# Substitutions in a nanobody designed against a thioredoxin domain-containing protein

Target, a *Lactobacillus* thioredoxin domain-containing protein: MKVIKKEEKTTLDNAILYFNDAGCSLCYTENQAVERLDSEFGNIIPIYKVDANENFDLAKKYQVYSAPSVVLIKNGNKVDQFSKHLDFDQMKIVFNYYFGGLKNDR

Starting nanobody, numbered sequentially along the chain: QVQLQESGGGLVQAGGSLRLSCAASGSISSLRWLGWYRQAPGKQRELVAVIFGGFLYYADSVKGRFTISRDNAKNTVYLQMDSLRPEDTAVYYCNAISADPISQNYWGQGTQVTVSS

The two are predicted to dock like this:
Amino acid sequence: MKVIKKEEKTTLDNAILYFNDAGCSLCYTENQAVERLDSEFGNIIPIYKVDANENFDLAKKYQVYSAPSVVLIKNGNKVDQFSKHLDFDQMKIVFNYYFGGLKNDR
Amino acid sequence: QVQLQESGGGLVQAGGSLRLSCAASGSISSLRWLGWYRQAPGKQRELVAVIFGGFLYYADSVKGRFTISRDNAKNTVYLQMDSLRPEDTAVYYCNAISADPISQNYWGQGTQVTVSS
Repeated sequence: MKVIKKEEKTTLDNAILYFNDAGCSLCYTENQAVERLDSEFGNIIPIYKVDANENFDLAKKYQVYSAPSVVLIKNGNKVDQFSKHLDFDQMKIVFNYYFGGLKNDR
Repeated sequence: QVQLQESGGGLVQAGGSLRLSCAASGSISSLRWLGWYRQAPGKQRELVAVIFGGFLYYADSVKGRFTISRDNAKNTVYLQMDSLRPEDTAVYYCNAISADPISQNYWGQGTQVTVSS
């Protein structure tokens, strides 16, 4: 899983941003679900782990108010956001809904 | 703020049918994930069927036999289960996720389905 470094400016076209907080006990289970998603689909679109405490500009831009949060970006725009814990199966269904047509790697 | 209550479980012979209902205490028209999970004794909970936006998903083990649907006027989600098999025996759970700005993940209490051979 790719990590967005502090103050890095990144142009995001198709991406998933996983906002977390190092002190978040609920993030342990969400980390496992996101790692499984990355192993299966990270070659189709990039999945970024974002430390919410070190990336206030990104959190503000995408209106992220809590961790864990998963933000989906398609064609440069936020198309969905999930606050609270999602399991791997829920994430996979959401991923395929928004990004299932991008399975051909170019 | 949404409470989910399943009903319609019971004992049925193999080859039979059941219709599960999941009544919501609030409007389901604003819920964008409406799904059914099941958990058999000694196994992990598994996803069975989902309505997400306009997308329908079915686990391979139930595809062609189970149908998920919703009735927004009754705030109810259904799972029609046909051609039931003993391996469909499980506790079935209704699951929903609310719309923005803050998604909430809601679970029902479960209803037992037992399929005898």

None of these binders was made or assayed, so all structures and effects on binding are predictions.

## Glutamine 104 to aspartate

The binder's Gln104, in CDR3, only grazed target Lys84. Substituting aspartate was predicted to leave binding essentially unchanged. Although its charge complemented the lysine, Asp104 formed no lasting contact, and the starting design remained the baseline.

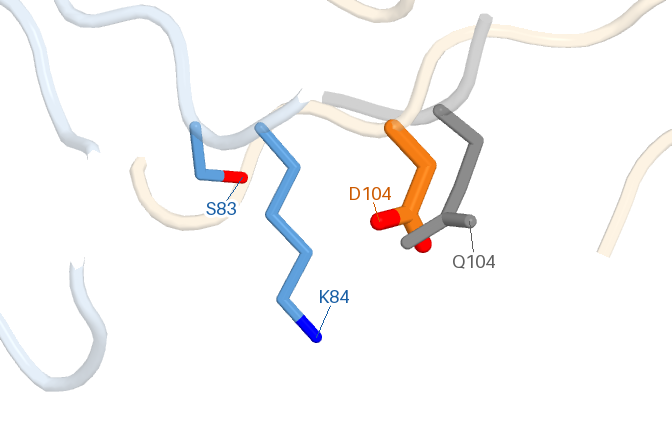
Glutamine 104 to aspartate near Ser83 and Lys84, with the old side chain gray, the new one orange and target residues blue. Only one of the repeated predictions is pictured each time, with dashes for its possible hydrogen bonds; some don't hold up in repeat predictions, and the text doesn't count them.

## Glycine 53 to arginine

In CDR2, Gly53 made marginal contact with target Tyr97. Arginine was predicted to boost binding greatly and entered the baseline. It formed a salt bridge with the target's Asp80, lay against Tyr97 and hydrogen-bonded to Tyr98, while binder Ser103 gained a hydrogen bond to the target backbone at Ser83. The long, positive side chain probably succeeded by reaching acidic and aromatic partners that glycine could not.

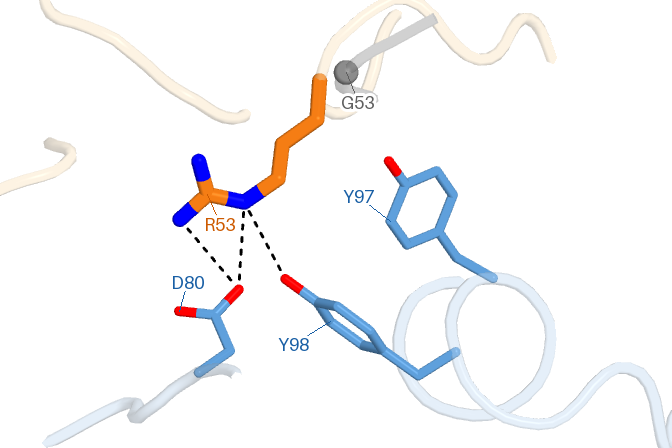
Glycine 53 to arginine, with target Asp80, Tyr97 and Tyr98.

## Glutamine 104 to aspartate, with Arg53 present

Gln104 still only brushed target Lys84 when aspartate was tried again. This time the substitution was predicted to boost binding, and it was kept. Asp104 now rested against Lys84 and formed a salt bridge, a plausible source of the gain. Arg53 may have shifted CDR3 enough to let the charges meet.

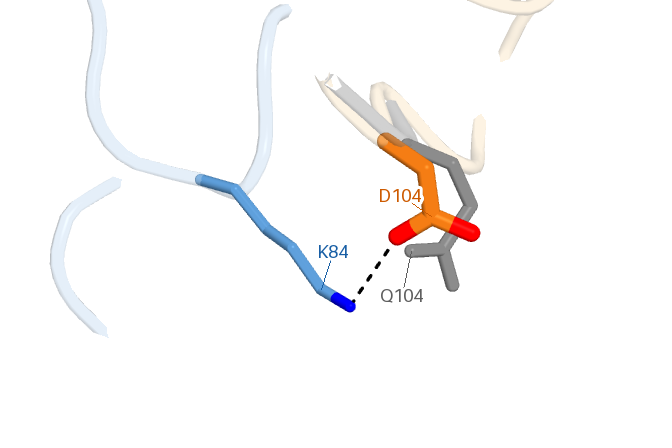
Glutamine 104 to aspartate, with target Lys84.

## Asparagine 105 to glutamine

Asn105 of CDR3 hydrogen-bonded to target Gln90 and the backbone of target His85. Lengthening it to glutamine boosted predicted binding, giving a new baseline. Both bonds persisted, and the bond from binder Asn95 to Gln90 gave way to one from binder Tyr37. The binder's Pro101 also gained contact with target Gln81 and a backbone-to-backbone hydrogen bond with target Ser83. The extra methylene may have let the loop settle more closely.

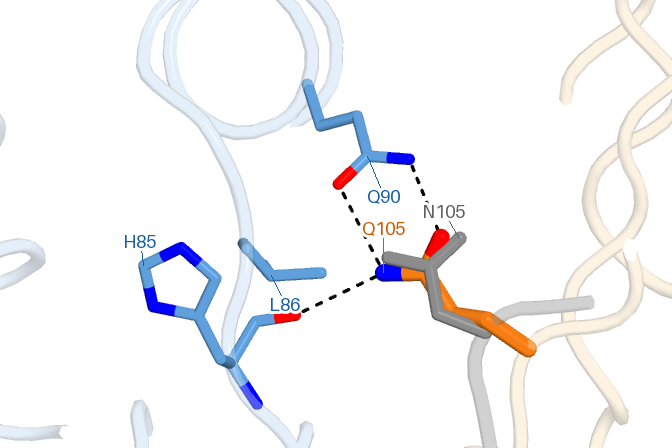
Asparagine 105 to glutamine, with target His85, Leu86 and Gln90.

## Glycine 54 to aspartate

Gly54 of CDR2 had no consistent partner on the target. With aspartate there, predicted binding was comparable, and the baseline stood. Asp54 hydrogen-bonded to target Tyr97, but a bond at the edge of the site may scarcely have repaid the cost of displacing water.

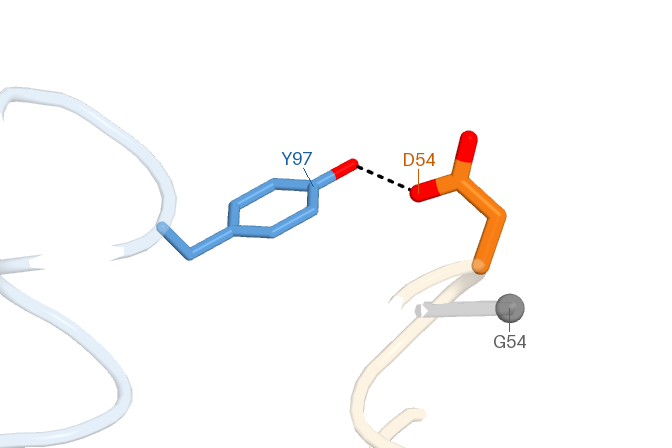
Glycine 54 to aspartate, with target Tyr97.

## Arginine 32 to lysine

In CDR1, Arg32 formed a salt bridge with the target's Asp80, hydrogen-bonded to the Gln81 backbone and leaned against Phe82. Lysine made little difference to predicted binding and was not adopted. It reproduced all three interactions, while binder Ser103 switched backbone partners from target Ser83 and Lys84 to Gln81. Either long, positive side chain apparently sufficed.

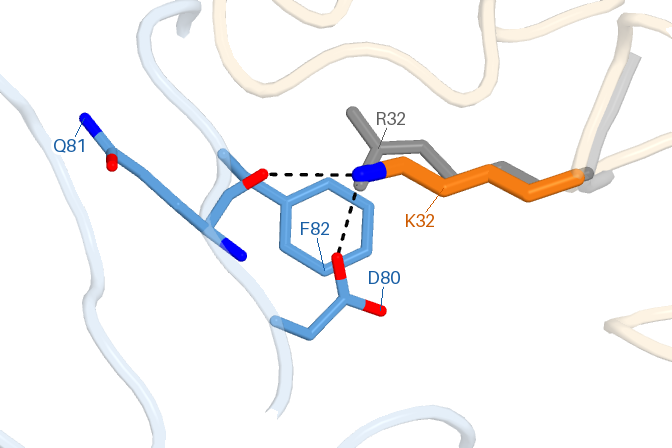
Arginine 32 to lysine, with target Asp80, Gln81 and Phe82.

## Phenylalanine 52 to leucine

Phe52 of CDR2 nestled among target Phe82, Val94, Tyr97 and Tyr98. Leucine was predicted to diminish binding sharply and was discarded. It touched the target's Ile93, Val94 and Tyr97 but no longer Phe82 or Tyr98, and binder Pro101 lost its newly gained contacts. The smaller side chain probably could not span this aromatic cluster.

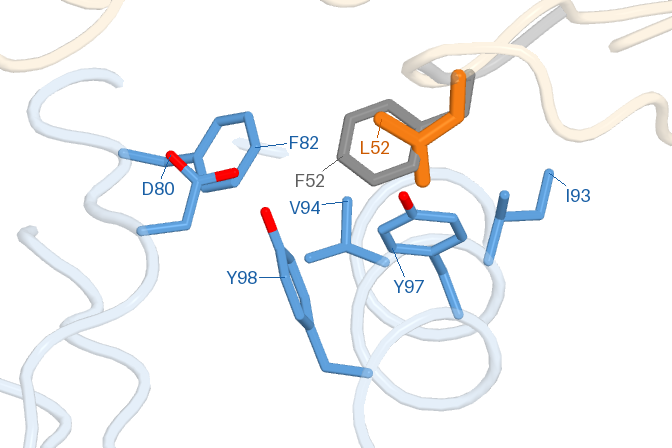
Phenylalanine 52 to leucine, with target Phe82, Ile93, Val94, Tyr97 and Tyr98.

## Arginine 53 to glycine

The binder's Arg53 engaged target Asp80, Tyr97 and Tyr98. Returning it to glycine diminished predicted binding, so arginine stayed. Only a faint contact with Tyr97 survived, supporting the inference that the arginine's interactions explained its earlier benefit.

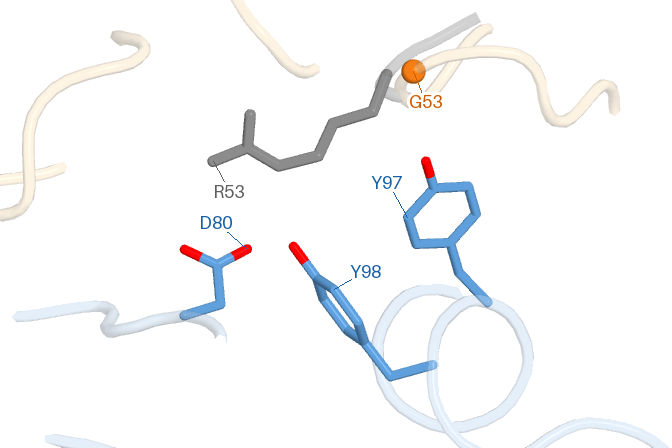
Arginine 53 to glycine, with target Asp80, Tyr97 and Tyr98.

## Arginine 32 to aspartate

This trial reversed the charge of Arg32, which contacted target Asp80, Gln81 and Phe82. A large drop in binding was predicted, and arginine was retained. Asp32 held no stable contact, and the binder's Phe52 and Ile97 both lost touch with Phe82. Unlike lysine, the short acid was probably repelled by Asp80, unsettling the neighboring nonpolar contacts.

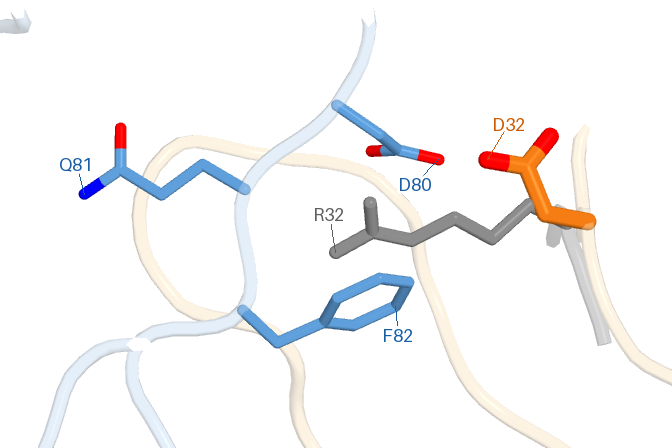
Arginine 32 to aspartate, with target Asp80, Gln81 and Phe82.

## Proline 101 to leucine

Pro101 of CDR3 sat against target Gln81 and hydrogen-bonded through its backbone to target Ser83. Leucine was predicted neither to boost nor to diminish binding appreciably, leaving the baseline intact. It kept Gln81 and reached target Gln63 but lost the backbone-to-backbone part of the bonding with Ser83. These changes may have offset each other.

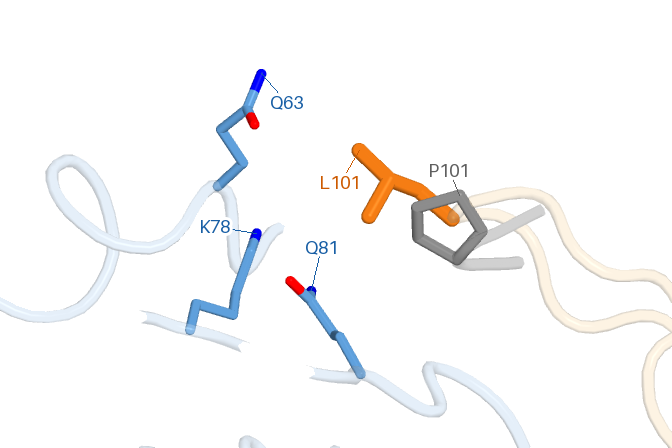
Proline 101 to leucine, with target Gln63, Lys78 and Gln81.

## Aspartate 104 to glutamine

The binder's Asp104 was salt-bridged to target Lys84. Restoring glutamine had no clear effect on predicted binding, and aspartate remained. Gln104 hardly reached the lysine, so the bridge appeared dispensable here. Taken together, the trials at this position suggested a benefit that depended on the surrounding sequence.

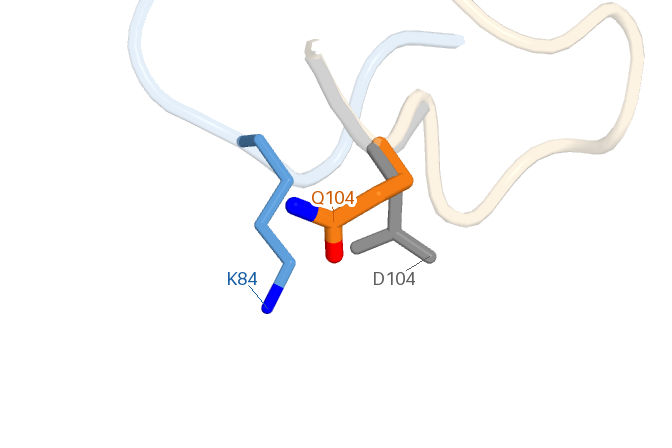
Aspartate 104 to glutamine, with target Lys84.

## Tryptophan 33 to tyrosine

Trp33 of CDR1 lay against Gln90 and Ile93 on a target helix. Tyrosine was predicted to diminish binding and was not kept. It touched the same residues, but binder Tyr37 lost its hydrogen bonds to target Asp87 and Gln90, although binder Asn95 regained one to Gln90. The larger indole may have held the helix in better alignment with the framework.

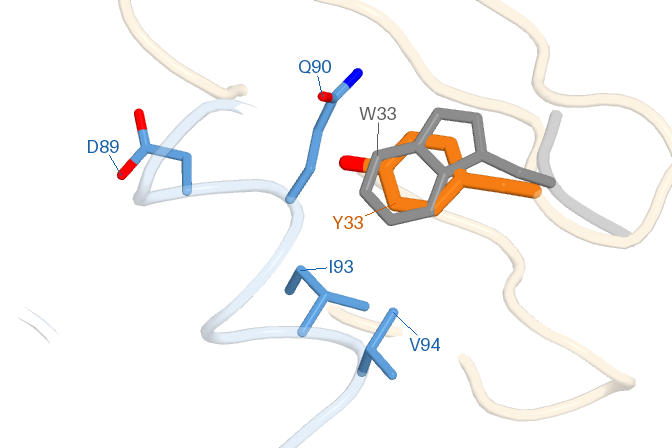
Tryptophan 33 to tyrosine, with target Asp89, Gln90, Ile93 and Val94.

## Isoleucine 97 to tryptophan

Ile97 of CDR3 rested on target Phe82. Predicted binding diminished with tryptophan, so the baseline kept isoleucine. Trp97 contacted the target's Leu86, Gln90 and Val94 instead, binder Phe52 lost Phe82, and binder Asp100 came near the like charge of target Asp80. The bulky ring probably displaced a well-fitted arrangement.

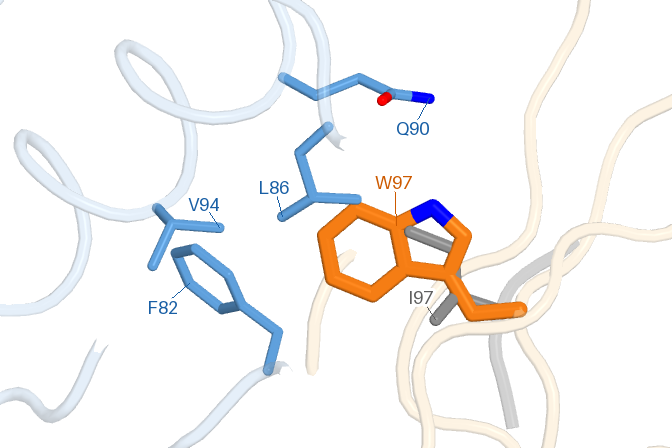
Isoleucine 97 to tryptophan, with target Phe82, Leu86, Gln90 and Val94.

## Proline 101 to isoleucine

Pro101, in contact with target Gln81 and Ser83, was next replaced by isoleucine. Binding was predicted to stay about level, and proline remained. Like leucine, isoleucine preserved the Gln81 contact and a hydrogen bond from its backbone to Ser83, suggesting that the proline ring was not essential.

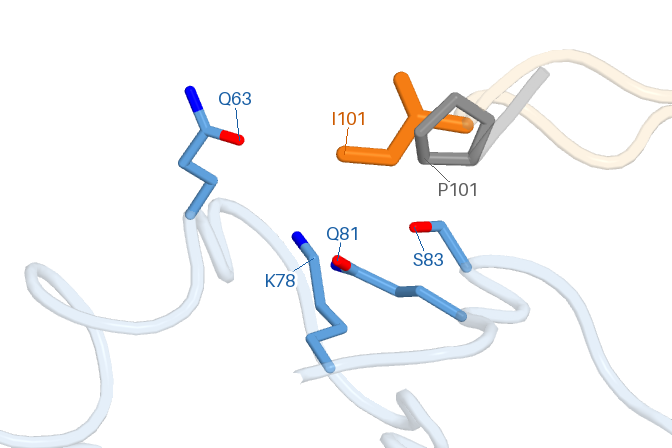
Proline 101 to isoleucine, with target Gln63, Lys78, Gln81 and Ser83.

## Tyrosine 57 to arginine

Tyr57 of CDR2 abutted target Ile93. Arginine left predicted binding much as before and was not carried forward. It maintained that contact without forming a salt bridge, its aliphatic portion perhaps standing in for the ring.

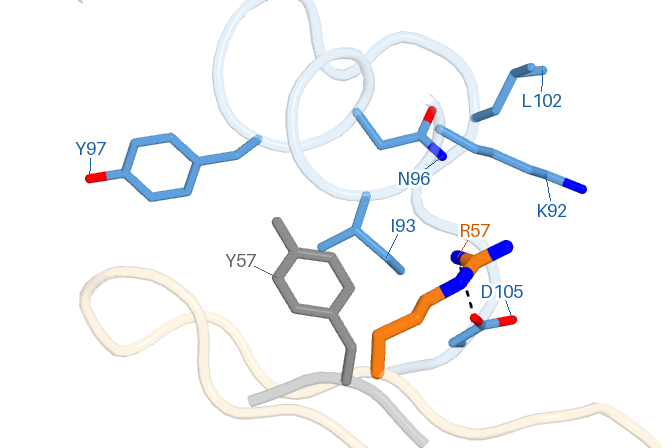
Tyrosine 57 to arginine, with target Lys92, Ile93, Asn96 and Tyr97.

## Asparagine 95 to tyrosine

Asn95, at the base of CDR3, only skimmed target Gln90. Tyrosine was predicted to diminish binding severely and was rejected. It hydrogen-bonded to Gln90, but binder Pro101 lost its Gln81 contact and backbone pairing with Ser83 on the target, and binder Ser103 lost its bond to target Lys84. The ring may have wedged the loop away.

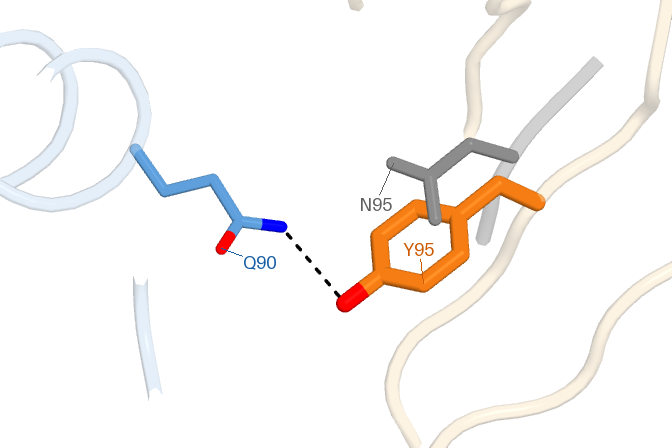
Asparagine 95 to tyrosine, with target Gln90.

## The final design and the target's preferences

The best design combined glycine 53 to arginine, glutamine 104 to aspartate and asparagine 105 to glutamine. It had a confidently modelled interface and was predicted to bind far better than the starting nanobody.

Final sequence: QVQLQESGGGLVQAGGSLRLSCAASGSISSLRWLGWYRQAPGKQRELVAVIFRGFLYYADSVKGRFTISRDNAKNTVYLQMDSLRPEDTAVYYCNAISADPISDQYWGQGTQVTVSS

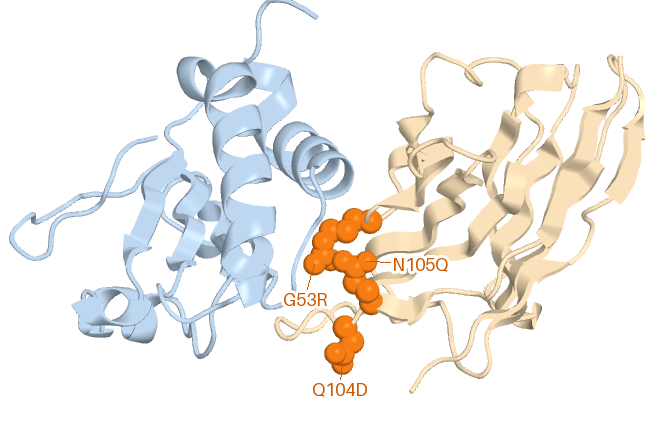
The final complex, with the target pale blue, the binder pale orange and side chains differing from the start as orange spheres.

The predictions favored long, positive side chains facing target Asp80: arginine at binder position 53, and arginine or lysine at 32. The target's nonpolar patch of Phe82, Ile93, Val94, Tyr97 and Tyr98 was best served by phenylalanine at binder position 52, tryptophan at 33 and isoleucine at 97. Glutamine at 105 suited target His85 and Gln90, whereas aspartate at 104, opposite target Lys84, helped in only one context. Binder positions 54, 57 and 101 tolerated the substitutions tried, without gain.

The predictions argued against an acid at binder position 32, glycine at 53, smaller side chains at 33 or 52, and bulky aromatics at 95 or 97, where new contacts came at the expense of existing ones.